Variants of a minibinder against a DUF3783 domain-containing protein

The target was a DUF3783 domain-containing protein from Eubacteriales.

Target sequence: METVLLYQIKGTKTAVLLKPVLLKLGIRVRIVEPEQYLQSIGFLAGNKAFAESPEAYDGAGFDEPMMVMAGFSERKLDLFLTEMRRKKVPPIALKAIVTTQNQAWNSLQLYRELKEEHEKMKSYRK

Starting binder sequence: MSEEILRRFREAYRETRRRRNLLGFISAFDETEEELEEAGDPEALREAKSLFRSVLREFEERERQ

Predicted complex (target, then binder):
């Protein structure tokens, strides 16, 4: 089942506009609060192979939104991205899919790595 | 304008495959699609979608092996 992990979108125009898209496409959503940032991505996405961690993060939330997508086929992913644009959902710059490699990471590590890779992708534009 | 947008995405495509690292590529694709839609170039958009699907299929196949 497709699942989207959403970071730092509560109370935003993005949250309001994204909800109907998620409902239309039957995509499950999880809002990840900072207290959960030390959980593995696999656990947050509903993979029972990953145990819940007892430790809570007590630091600040991320300084921009992030969207992490689990269990999408290539077709469903393209459909989701396309529908977000058709419905004028404001862009979320940091997007990733869950992979075998990153599902053991926690959100702090994923956020750091994704920001680094996003900047590298921008540098290819020279 | 469309040529420059597509050229940049082709570079991201090649580097994603070479480095075997999908992180960041979803954002690159989404941003490229938005730019090509604004430019009004459906052929460039079709190519970007084709490259995206190709990368995702390759990664799915590699994870099964």
């Amino acid at each position: 089942m497709e699942t989207v992990l959403l970071y730092q979108i509560k109370g935003t125009k993005t949250a309001v506009l994204l909800k109907p898209v998620l409902l239309k496409l039957g995509i499950r959503v999880r809002i990840v609060e900072p207290e959960q940032y030390l959980q593995s991505i696999g656990f947050l996405a509903g993979n029972k192979a990953f145990a819940e961690s007892p430790e809570a993060y007590d630091g600040a939330g991320f300084d921009e939104p992030m969207m992490v997508m689990a269990g999408f086929s290539e077709r469903k992913l393209d459909l989701f991205l396309t529908e977000m644009r058709r419905k004028k959902v404001p862009p979320i710059a940091l997007k990733a899919i869950v992979t075998t490699q990153n599902q053991a990471w926690n959100s702090l590590q994923l956020y750091r790595e994704l920001k680094e890779e996003h900047e590298k992708m921008k540098s290819y534009r020279k | 304008m469309s040529e420059e947008i597509l050229r940049r995405f082709r570079e991201a495509y090649r580097e994603t495959r070479r480095r075997r690292n999908l992180l960041g590529f979803i954002s690159a694709f989404d941003e490229t699609e938005e730019e090509l839609e604004e430019a009004g170039d459906p052929e460039a958009l079709r190519e970007a979608k084709s490259l995206f699907r190709s990368v995702l299929r390759e990664f799915e196949e590699r994870e099964r092996q």

All structures and outcomes below were predicted by computation, and none was measured.

1. F25M+E31K changed two residues in helix 2 of the starting binder, where F25 lay against target M121 and E31 hydrogen-bonded to target H118. Predicted binding was much weaker, and the starting design remained the parent. M25 only grazed M121, and K31 had no steady partner. Either loss could have been responsible.

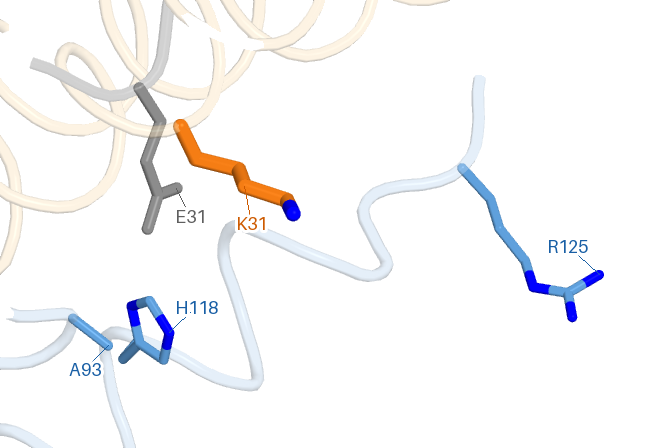
E31K near target A93, H118 and R125, with the old side chain gray, the new one orange and target residues blue. Dashes in these pictures mark polar contacts in a single prediction; the text counts only contacts that most of the models share.

2. F25V+E33R replaced the same ring on target M121 and a helix 2 glutamate that paired with target R85 close to the acidic D78. The predicted effect was strongly negative. R33 formed a salt bridge with target D78 and a hydrogen bond to T82, but V25 hardly reached M121. Together with variant 1, this suggested a need for the large ring, although neither variant isolated it.

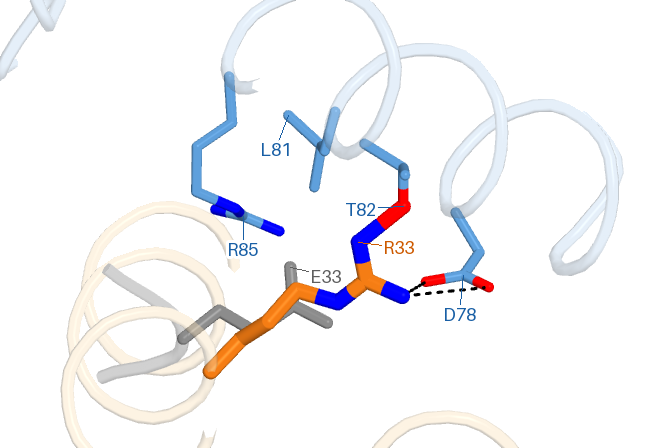
E33R with target D78, L81, T82 and R85.

3. A12R enlarged a helix 1 residue that rested on target Y124. The variant was expected to be a weaker binder. R12 reached target E117 and M121, while binder F25 lost its packing on M121 and binder E11 its packing on Y124. The new salt bridge apparently did not repay the displaced contacts.

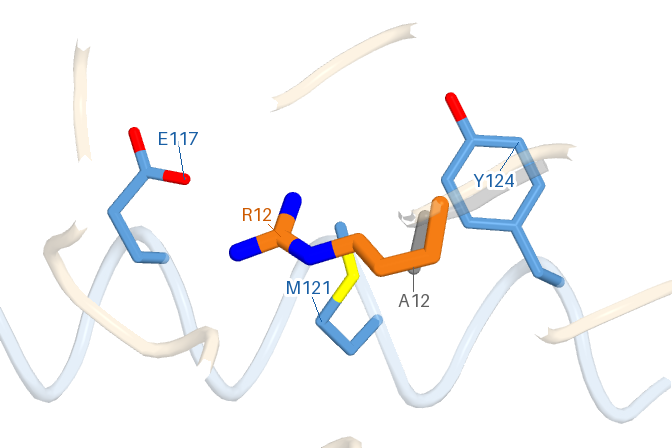
A12R with target E117, M121 and Y124.

4. E34R+L56I altered a helix 2 residue that brushed target P91 and a helix 3 residue lying on target E74 and L77. Predicted binding was stronger, and this variant became the parent. R34 packed against target R85, as did binder E37, while I56 kept only E74 and binder K49 gained a salt bridge to target D78. Closer packing around R85 may have helped, but the two edits could not be separated.

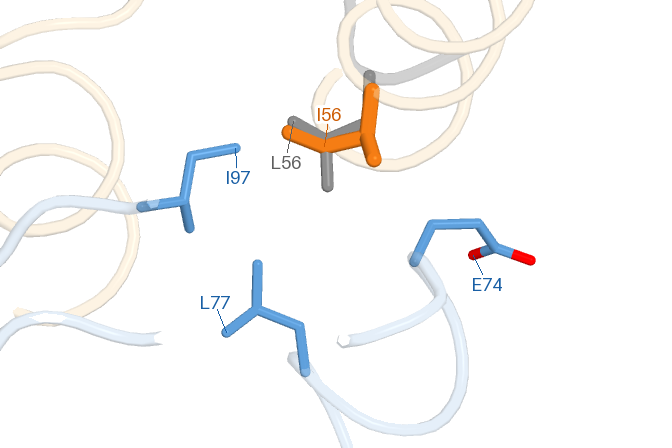
L56I with target E74, L77 and I97.

5. I26Q put an amide in helix 2 where isoleucine had covered K95, A96 and I97 of a target strand. It was predicted to destabilize the complex severely. The modelled placement was too uncertain to assign new contacts. Burying a polar group against this largely nonpolar patch was probably costly.

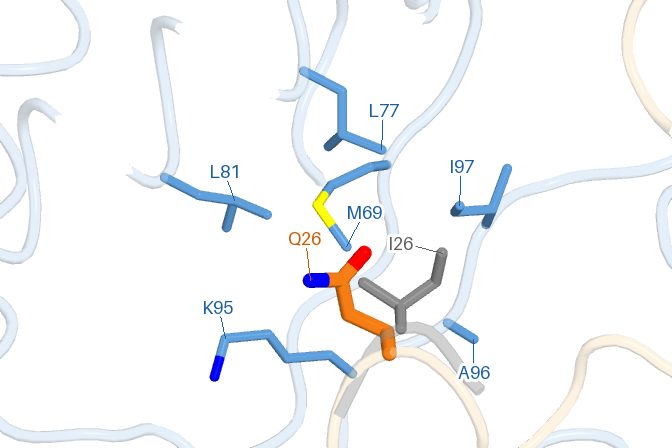
I26Q with target M69, L77, L81, K95, A96 and I97.

6. N21H+I56E changed a loop residue at the edge of target E117 and the helix 3 isoleucine against target E74. The variant was expected to be a much weaker binder. H21 packed against E117 and E56 stayed on E74, but binder R57 lost its salt bridge there. Repulsion between the two glutamates was a plausible cause, though H21 may have contributed.

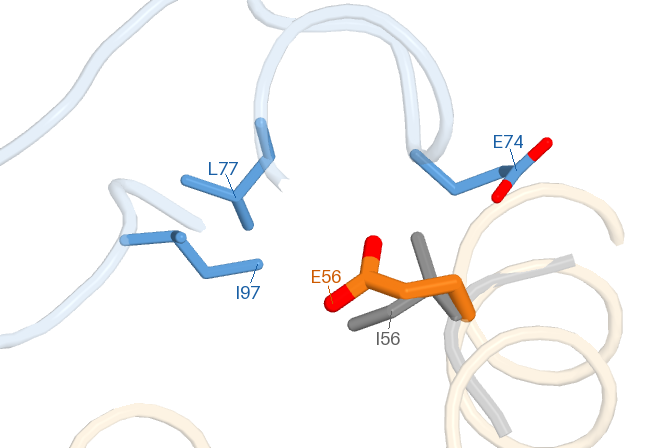
I56E with target E74, L77 and I97.

7. R19E+G24I reversed a helix 1 charge paired with target E117 and added a side chain to a loop glycine that skimmed target L114, E117 and M121. The predicted effect was large and negative. E19 held no lasting contact, whereas I24 lay against target E117, H118 and M121. The lost salt bridge, or strain in a loop suited to glycine, may have outweighed the added packing.

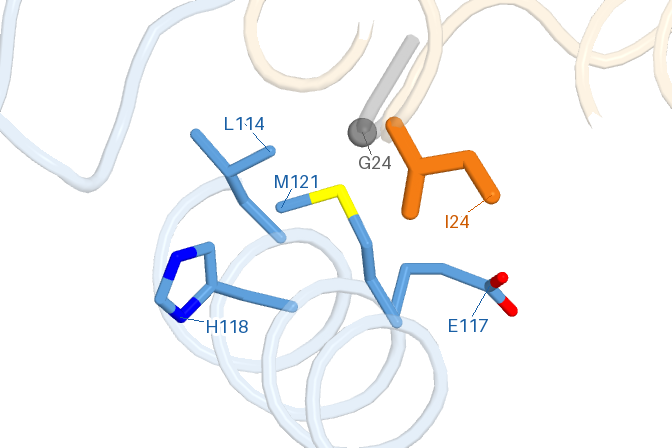
G24I with target L114, E117, H118 and M121.

8. R53K exchanged one basic residue for another in helix 3, against target E74. Predicted binding was essentially unchanged, and the parent was retained. K53 still touched E74, suggesting that either long, positive side chain could serve. Binder R57 lost its contacts with E74 at no evident cost.

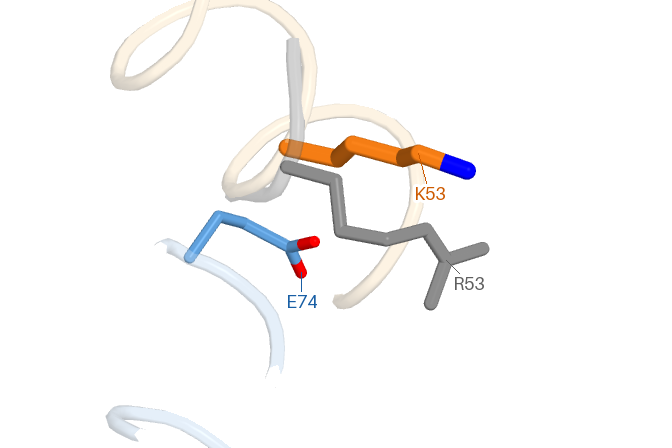
R53K with target E74.

9. L23F+E35Q edited a loop leucine nestled among target W105, E113, L114 and E117, and a helix 2 glutamate paired with target R125. The combination was predicted to destabilize the complex greatly. F23 kept the leucine's partners and added target A96, N102 and L110, while Q35 lost the salt bridge. The ring may have crowded the site, the missing charge may have mattered, or both.

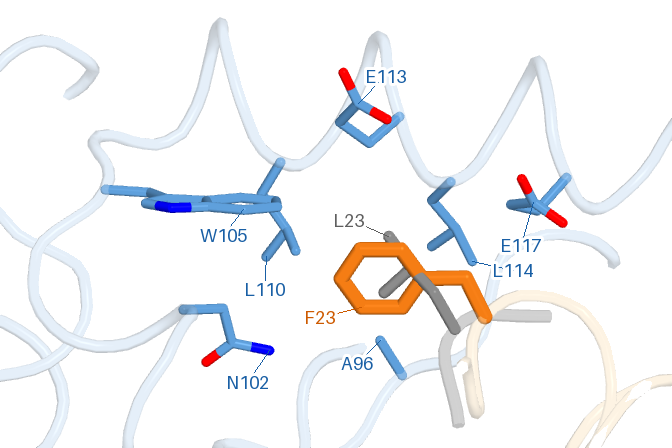
L23F with target A96, N102, W105, L110, E113, L114 and E117.

10. G24F+E35W placed aromatic residues at the loop glycine near target L114, E117 and M121 and at the glutamate paired with target R125. Predicted binding was weaker. F24 lay against target H118, M121 and R125, but W35 found no steady partner and binder E37 stopped packing against target R85. Added bulk again seemed a poor exchange for a salt bridge.

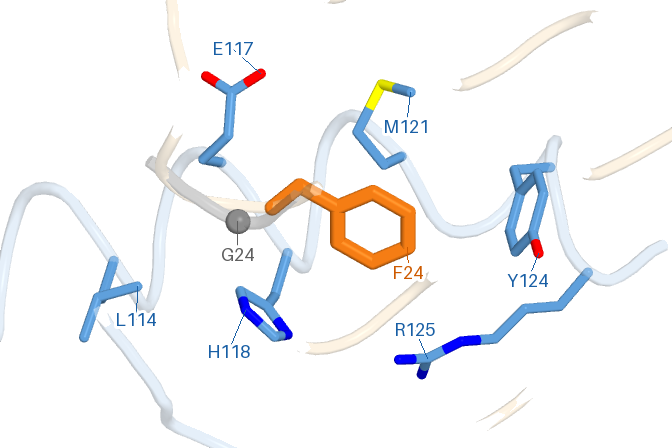
G24F with target L114, E117, H118, M121, Y124 and R125.

11. R57G removed a helix 3 side chain that formed a salt bridge with target E74. The predicted effect was neutral, and the edit was not carried forward. G57 made no stable contact, while binder F52 gained one with E74. As variant 8 had suggested, this salt bridge appeared dispensable.

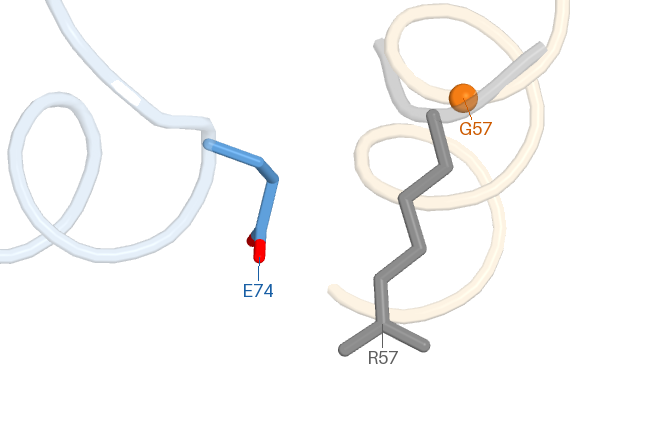
R57G with target E74.

12. E35L+R57Y replaced the binder's charged partners of target R125 and E74, respectively. The variant was expected to be a far weaker binder. L35 had no persistent contact, and Y57 scarcely met E74. Because R57 had been expendable, losing E35 was the likelier cause, although a penalty specific to tyrosine could not be excluded.

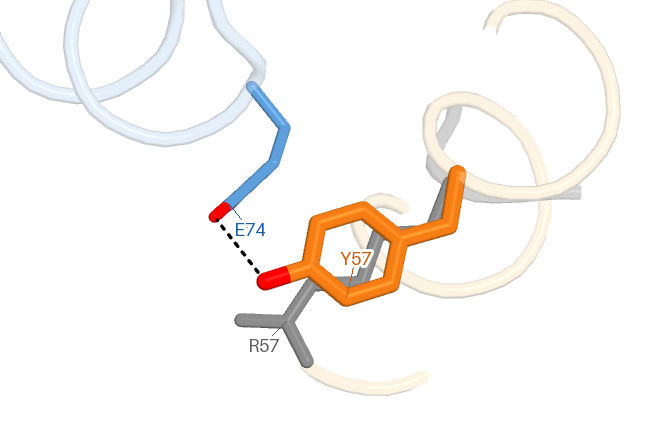
R57Y with target E74.

13. I26A+E31W shortened the helix 2 residue on target K95, A96 and I97 and enlarged one that now only brushed target H118. The predicted effect was negative. A26 retained only I97, and W31 leaned on target R125. Reduced coverage of the strand was a likely cost. The penalty was smaller than for I26Q, perhaps because alanine buried no polar group or because W31 compensated.

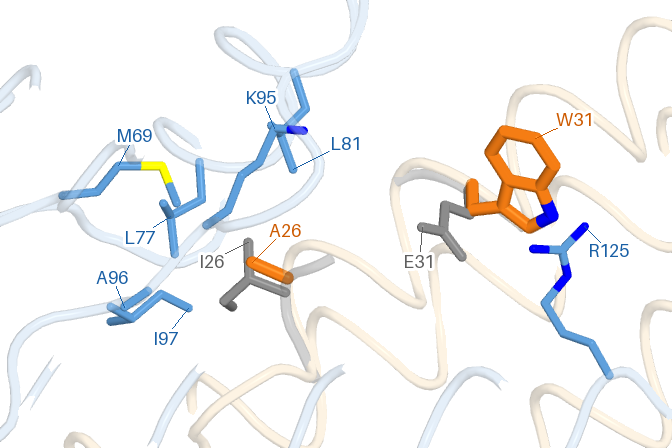
I26A+E31W with target M69, L77, L81, K95, A96, I97 and R125.

14. R19E+S27V changed the helix 1 partner of target E117 and a helix 2 serine that hydrogen-bonded to the backbone of target A93 and K95. Predicted binding was far weaker. E19 again lacked a partner, and binder E11 and E15 came off target Y124. V27 touched target K95 and M121 but had no hydroxyl to offer the backbone. Both edits removed polar interactions, so either could have caused the decline.

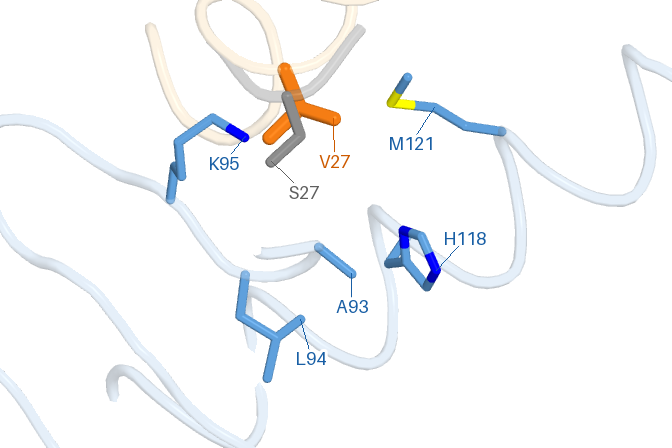
S27V with target A93, L94, K95, H118 and M121.

15. L23F+E33D enlarged the loop leucine among target W105, E113, L114 and E117 and shortened the helix 2 acid paired with target R85. The edits were predicted to destabilize the complex substantially. D33 kept the salt bridge, while F23 reached target A96, N102 and L110 but lost L114. A second large decline with L23F pointed to a poor fit for the ring, though it was never tested alone.

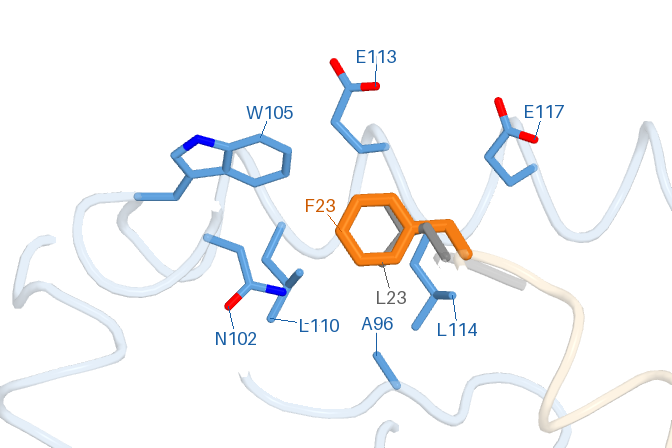
L23F with target A96, N102, W105, L110, E113, L114 and E117.

16. E60R reversed the charge of a helix 3 residue in marginal contact with target F72, S73 and E74. It was predicted to stabilize the complex, and the variant became the parent. R60 formed a salt bridge with E74 and a hydrogen bond to the F72 backbone. The gain probably came from replacing a like charge near E74 with a long, complementary side chain.

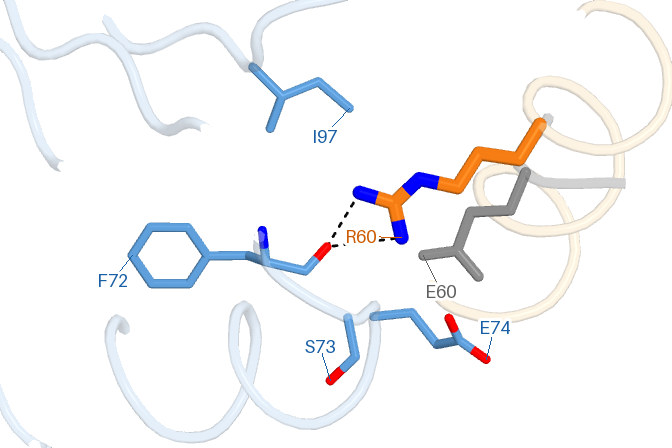
E60R with target F72, S73, E74 and I97.

17. E33A+K49R changed the helix 2 glutamate that paired with target R85 near D78, and the helix 3 lysine that paired with target D78. The variant was expected to be a stronger binder, and both edits were kept. A33 still touched R85, R49 preserved the D78 salt bridge, and packing appeared between binder F52 and target L81 and between binder R53 and target R75 and D78. Relief of repulsion at D78 may have helped, but K49R could also have contributed.

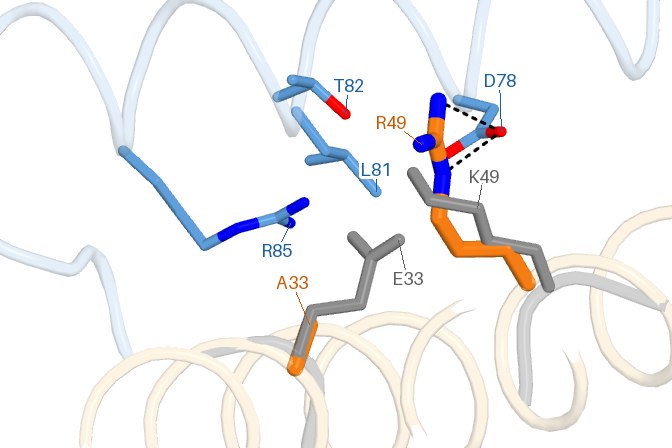
E33A+K49R with target D78, L81, T82 and R85.

The best design was variant 17, which carried E33A+E34R+K49R+L56I+E60R. Its predicted binding was much stronger than that of the starting design, and its interface was modelled with confidence.

Final binder sequence: MSEEILRRFREAYRETRRRRNLLGFISAFDETARELEEAGDPEALREARSLFRSVIREFRERERQ

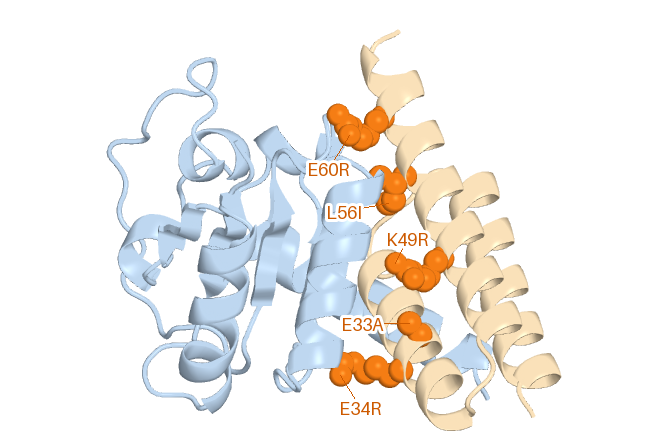
The whole final complex, with the target pale blue, the binder pale orange and side chains that differ from the start as orange spheres.

Against this target, the predictions favored preserving the binder's central loop and the start of helix 2. The clearest requirement was a sizeable nonpolar side chain at binder position 26, over target K95 to I97. Paired edits gave less direct support for leucine at 23, glycine at 24, phenylalanine at 25 against target M121, and serine at 27 bonded to the target backbone. They also favored keeping binder R19 opposite target E117 and binder E35 opposite target R125.

Predicted gains arose around target E74, D78 and R85. Arginine at binder position 60 helped on its own, whereas alanine at 33, arginines at 34 and 49, and isoleucine at 56 were favored only as members of pairs. Position 53 tolerated lysine, and position 57 tolerated glycine. The predictions argued against acids facing target E74 or D78, a polar residue at binder position 26, and extra bulk at 12, 23 or 24, even when the larger side chain reached more of the target.